Side-chain swaps in a nanobody against a DUF1127 protein

The target is a DUF1127 domain-containing protein from Rhodobacterales, or possibly one domain of it: MTATRSHSRLDVFLEAGRRFLQQKRADAQEAIARYKVYSATKAELSSLSDRSLRDLGIPRSSIRRLALEAAYGL

The starting binder is a 121-residue nanobody: QVQLVESGGGLVQAGGSLRLSCAASGYNFEILIGGWFRQAPGKEREGVAAMIISNGTTLYADSVKGRFTISRDKGKNTVYLQMDSLKPEDTATYYCAAIVLDPFGIVRFQWGQGTQVTVSS

Computed backbone of the complex, before any changes:
């Protein structure tokens, strides 16, 4: 292995590390986006009147669970 | 900008059936929670059914349990209400309502315009 090969292998390792960090950043961005959907869905349900929630058959105690199900598919 | 459009209302005899549809029009969006309300003349608007679109969880008013079925299409942009064993008391304007997600990540609550259901004895 030549000095040129050593620099090429170092470049490959650094590029693999960069791709790994980019993947972790993308995963984090996806998780943040899903949390924002959950938070906004919870806010919309919470802002409904007691009458509207009763009309939908949604107790206020279940709003968090329903927003989680809607945002994350649970 | 996002519009929910109901269809399928009409006149039917008691004991009959109708199927209501609620379709999104306009932008590419996802229904997160879909539901149906109704309002008869001189009465308060009341909830009928709701569904969490992602997992199919359903909620029904006691007055319609066993007679009405909420469902969805696979595209997550249409919600249905199958109404069986209809009674004159079911006569009302039926409204679709939904919590929707647009392609930019914005969540909004939307109402449809309503469709008339009349059940004659």
């Amino acid at each position: 292995m030549t000095a040129t090969r050593s620099h090429s292998r170092l470049d490959v390792f650094l590029e693999a590390g960069r791709r790994f960090l980019q993947q972790k950043r993308a995963d984090a961005q996806e998780a943040i986006a899903r949390y924002k959907v959950y938070s906004a869905t919870k806010a919309e349900l919470s802002s409904l009147s007691d009458r509207s929630l009763r009309d939908l058959g949604i107790p206020r105690s279940s709003i968090r669970r329903l927003a989680l199900e809607a945002a994350y598919g649970l | 900008q996002v519009q929910l459009v109901e269809s399928g209302g009409g006149l039917v005899q008691a004991g009959g059936s109708l199927r209501l549809s609620c379709a999104a029009s306009g932008y590419n969006f996802e229904i997160l929670i879909g539901g149906w309300f109704r309002q008869a003349p001189g009465k308060e608007r009341e909830g009928v059914a709701a569904m969490i679109i992602s997992n199919g969880t359903t909620l029904y008013a006691d007055s319609v349990k066993g007679r009405f079925t909420i469902s969805r299409d696979k595209g997550k942009n249409t919600v249905y209400l199958q109404m069986d064993s209809l009674k004159p008391e079911d006569t009302a304007t039926y409204y679709c309502a939904a919590i929707v997600l647009d392609p930019f990540g914005i969540v909004r609550f939307q109402w449809g315009q309503g469709t008339q259901v009349t059940v004659s004895s």

The site is mostly helical. The binder's CDR3 lies against target V37, A40, T41, E44, L45 and L48, while CDR2 meets L56, I58, L66, E69, A70 and L74. I33 of CDR1 rests on target L45 and A70, and the framework reaches target R51 and D55. Numbering is sequential along each chain and follows no antibody scheme.

All structures and binding effects here are computed, not measured. Each variant makes swaps in the binder and is compared with the current lead, initially the starting design.

With L101→R, the binder is predicted to bind far worse. In CDR3, L101 rests against target V37, but the arginine variant has no reliable pose. A long, charged side chain is probably a poor partner for that small nonpolar surface.

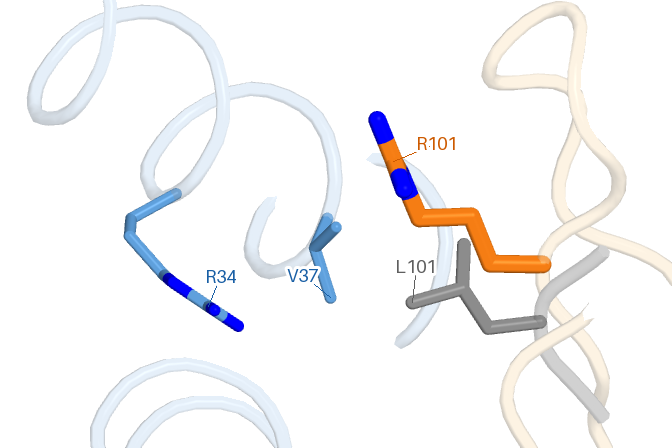
L101→R near target R34 and V37, with the old side chain in gray, the new one in orange and target residues in blue. These views use one predicted model apiece and draw its polar contacts as dashes; the text counts only contacts that most of the models share.

If L101→Y is introduced, the computed verdict is severe impairment, again without a trustworthy pose. Tyrosine is uncharged, so charge cannot explain both results. The spot beside target V37 may favor leucine's compact, branched shape.

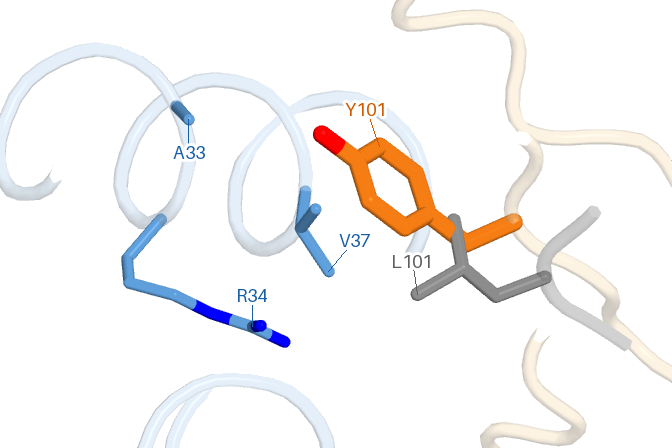
L101→Y near target A33, R34 and V37.

The complex bearing F29→S is predicted to be much looser, and its arrangement is uncertain. F29 makes no lasting contact with the target, so the contacts offer no explanation. Its ring may support the shape of CDR1.

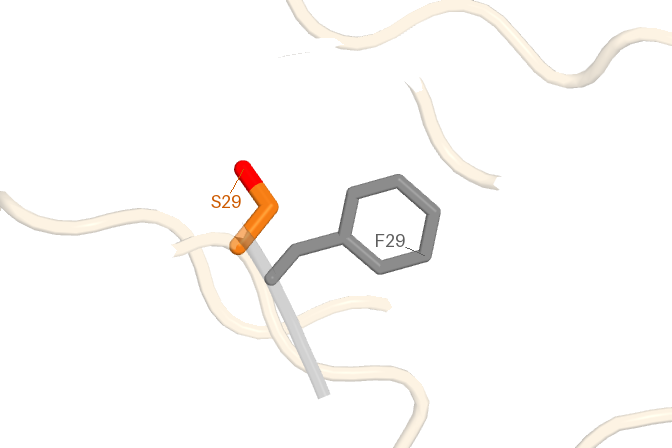
F29→S, with no target residue close enough to be drawn.

The modelled effect of I52→M + L101→F is strongly detrimental. In the current lead, I52 of CDR2 nestles against target L66, E69 and A70, and L101 covers V37. The variant cannot be placed with confidence. Either the flexible methionine or the bulky ring could spoil the fit.

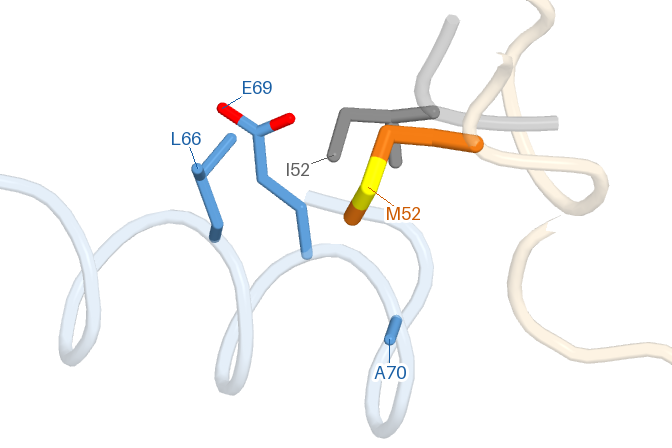
I52→M near target L66, E69 and A70.

For S54→A + F109→M, the prediction is stabilizing. In CDR2, alanine gives up serine's hydrogen bond to the backbone of target E69 and only grazes E69, A70 and G73. In CDR3, methionine keeps phenylalanine's packing on target E44 and L48 and adds a hydrogen bond from its own backbone to E44. The serine bond seems dispensable, though neither swap can be credited alone. This variant becomes the current lead.

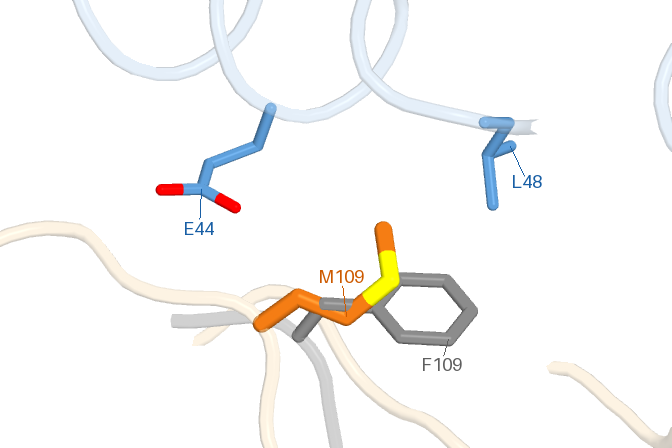
F109→M near target E44 and L48.

With L32→R + R108→V, the binder is expected to bind far worse, and no dependable pose emerges. Binder L32 lightly touches target V37, T41 and A70, while R108 only brushes target E44. A charge in the largely nonpolar surroundings of L32 is a plausible cause, but losing R108 may matter too.

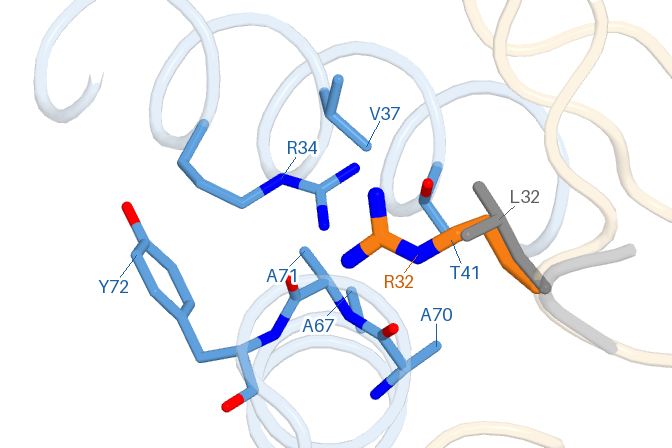
L32→R, laid onto the earlier design's pose, near target R34, V37, T41 and A70.

If A54→G + M109→F is introduced, the predicted verdict is impairment. Glycine loses alanine's faint contacts and may make the loop floppier. Phenylalanine still packs on target E44 and L48, but the backbone hydrogen bond to E44 disappears. Either loss could contribute.

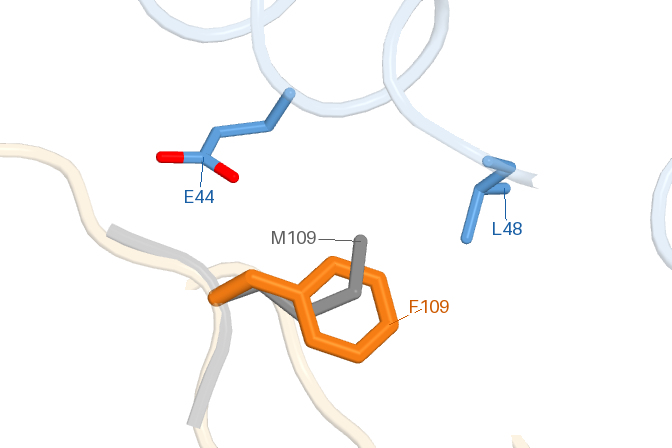
M109→F near target E44 and L48.

The complex bearing A54→L + T57→R is predicted to be tighter. Leucine reaches target Y72 and G73, giving real packing where alanine barely makes contact. Binder T57 only skims target E69, whereas arginine forms a salt bridge with it and lies against L66. These gains apparently outweigh the nearby like charge of target R65 and the loss of M109's packing on target E44. Both swaps carry forward into the current lead.

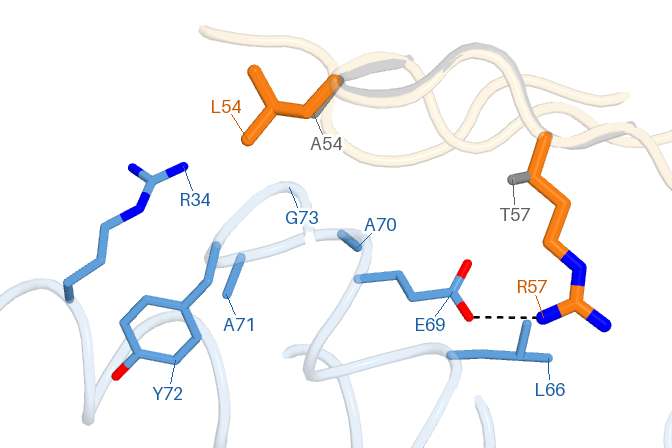
A54→L + T57→R near target L66, E69, A70, Y72 and G73.

The computed effect of M109→W is favorable. Tryptophan keeps the backbone hydrogen bond to target E44 and the contact with L48. It also restores packing on E44 and hydrogen-bonds to that residue's backbone, as its ring NH allows. In the framework, binder F37 now meets target L48 and binder A61 meets target D55, suggesting that the large ring helps seat the whole nanobody. W109 joins the current lead.

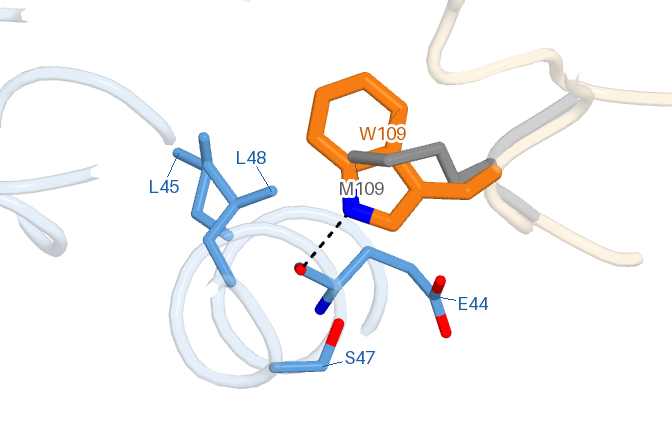
M109→W near target E44, L45, S47 and L48.

For R57→H, the prediction is roughly neutral. The salt bridge to target E69 gives way to a hydrogen bond with the same residue, so a polar partner seems sufficient there, even without a full charge. The current lead keeps R57.

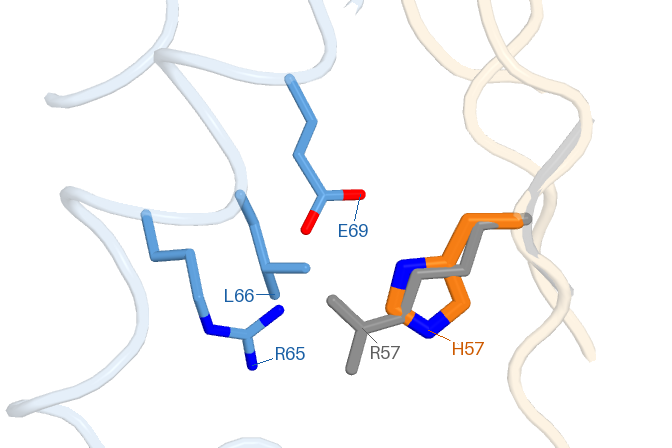
R57→H near target R65, L66 and E69.

With E30→D + L101→M, the binder is predicted to bind worse. In the current lead, E30 of CDR1 forms a salt bridge with target R34, which the shorter aspartate does not sustain. Methionine only grazes target V37, and binder L32 loses its contact with target A70. Both swaps preserve chemical class, so reach and shape probably matter, though their shares are unknown.

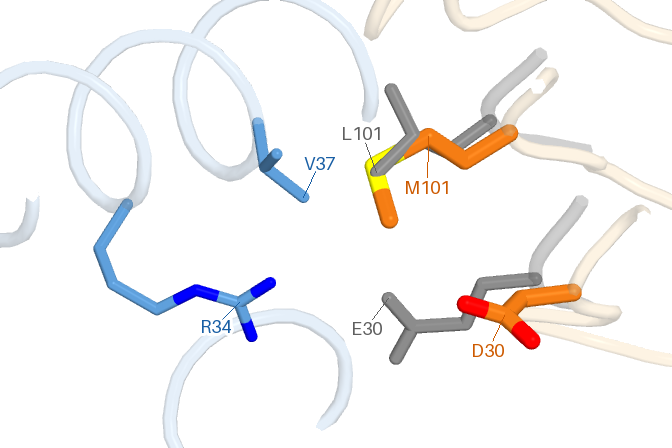
E30→D + L101→M near target R34 and V37.

If L54→N + W109→Y is introduced, the modelled verdict is severe impairment, with no reliable pose. The pair removes both the leucine against target Y72 and G73 and the tryptophan against target E44 and L48. Asparagine is polar, and tyrosine offers a smaller ring with its donor in a different place, so either could be responsible.

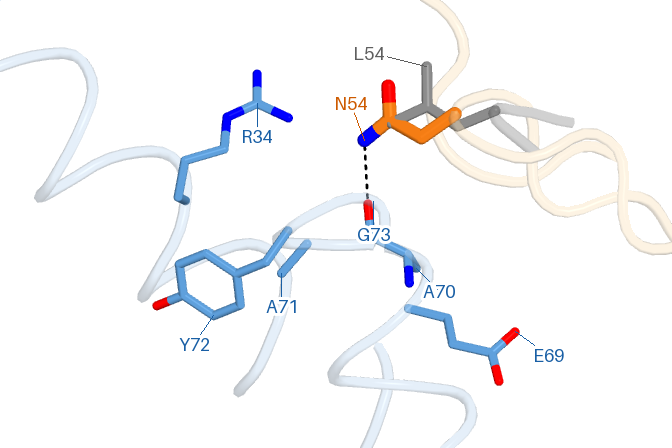
L54→N near target E69, A70, Y72 and G73.

The complex bearing W109→R is expected to be looser. Arginine forms a salt bridge with target E44, hydrogen-bonds to its backbone and to S47, and still lies against L48. Binder R57 also gains packing on target E69. However, position 109 loses its packing on E44 and its own backbone bond, and binder L32, F37 and A61 come away from target A70, L48 and D55, respectively. New polar contacts apparently cannot replace the fit of the broad ring.

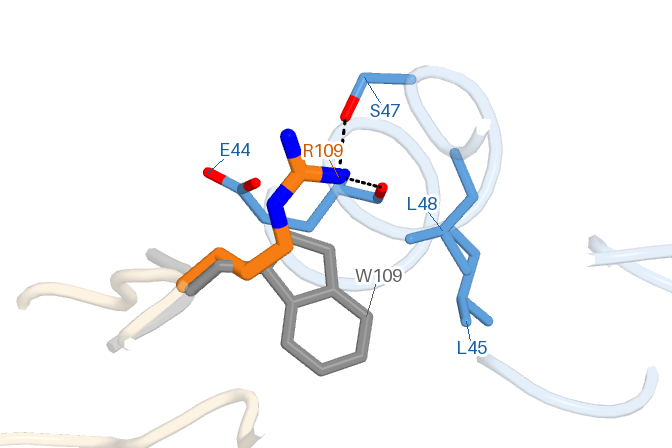
W109→R near target E44, L45, S47 and L48.

The predicted effect of L32→Q + W109→Y is strongly detrimental. Glutamine stays on target V37 and hydrogen-bonds to R34, but leaves A70. Tyrosine keeps only the packing on target E44. Binder E30 loses its salt bridge to R34, and I33 moves from target L45 and A70 to T41, while binder I99 and V107 pick up target A40 and K36, respectively. The nanobody seems to slide away from its nonpolar seat, though neither swap can be singled out.

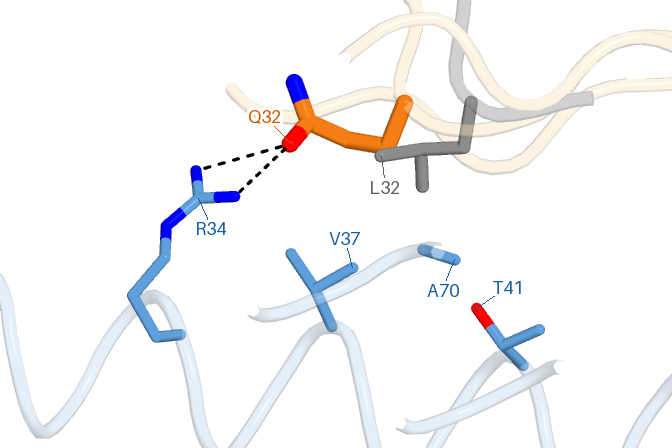
L32→Q near target R34, V37, T41 and A70.

For L32→F + R108→S, the computed verdict is destabilizing. Phenylalanine covers target V37 and A70 as leucine does, and serine loses only a slight touch on target E44. The larger changes lie elsewhere: binder E30, I52 and L101 lose their contacts with target R34, L66 and V37, respectively. The ring may wedge its neighbors away, or R108 may help shape CDR3.

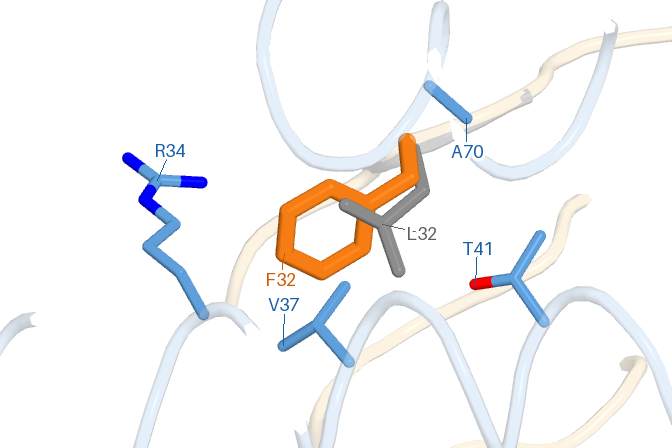
L32→F near target R34, V37, T41 and A70.

With N55→D + W109→F, the binder is predicted to bind far worse, and its placement is uncertain. Binder N55 hydrogen-bonds to target E69, so aspartate would replace a donor with a negative charge facing another negative charge. Phenylalanine, meanwhile, lacks the ring NH that tryptophan can offer the backbone of target E44.

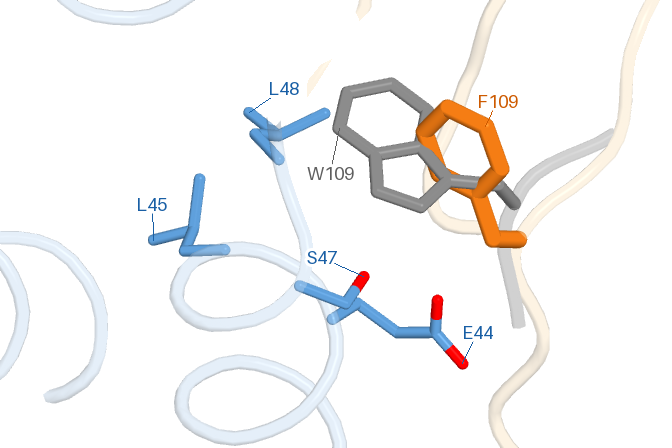
W109→F near target E44, L45, S47 and L48.

If W109→F is introduced alone, the predicted verdict is impairment. Phenylalanine keeps the contact with target L48 but neither packs on nor bonds to E44. Binder L32, F37 and A61 lose the same contacts as with arginine, so aromatic character alone seems insufficient. The milder drop suggests that N55→D adds a penalty of its own in the preceding variant.

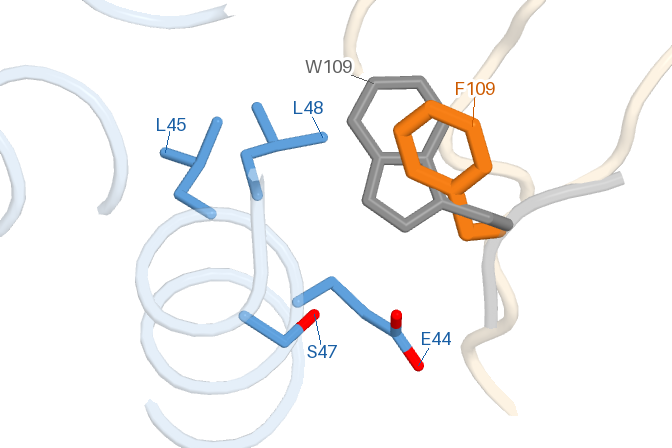
W109→F near target E44, L45, S47 and L48.

The best design overall carries S54→L + T57→R + F109→W relative to the start. It is predicted to bind far better than the starting nanobody, with a confidently modelled interface: QVQLVESGGGLVQAGGSLRLSCAASGYNFEILIGGWFRQAPGKEREGVAAMIILNGRTLYADSVKGRFTISRDKGKNTVYLQMDSLKPEDTATYYCAAIVLDPFGIVRWQWGQGTQVTVSS

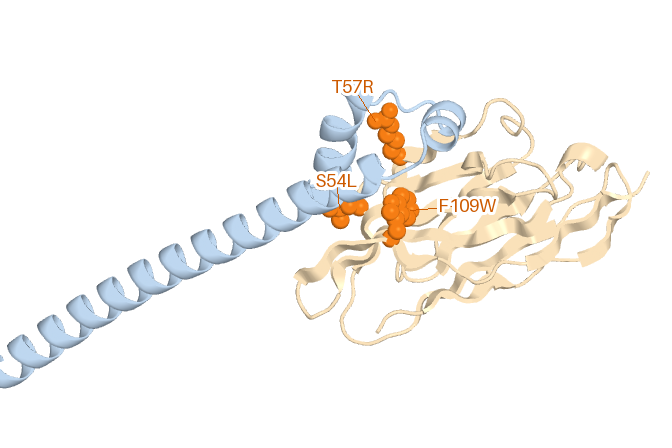
The final complex, with the target in pale blue, the binder in pale orange and side chains that differ from the start as orange spheres.

For this target, the predictions favor close nonpolar packing edged by well-placed polar partners. The clearest preference is tryptophan at binder position 109, covering target E44 and L48 and bonding to E44. Methionine, arginine and phenylalanine each do less well there. Leucine is favored at 101, against target V37. Leucines at 32, against target V37 and A70, and at 54, against Y72 and G73, also look suitable, though that evidence comes from paired swaps.

Target E69 is well served by binder N55 and by arginine or histidine at 57, while target R34 appears to need the reach of binder E30. Binder I33, A50, I52, L59, I99 and V107 complete the nonpolar surface, and the framework meets target L48, R51 and D55, although none of these positions is tested alone.

The predictions argue against arginine or tyrosine at 101 and serine at 29, even though F29 has no steady hold on the target. More tentatively, they discourage polar or bulky residues at 32, a negative charge at 55, and trading close packing for extra polar contacts.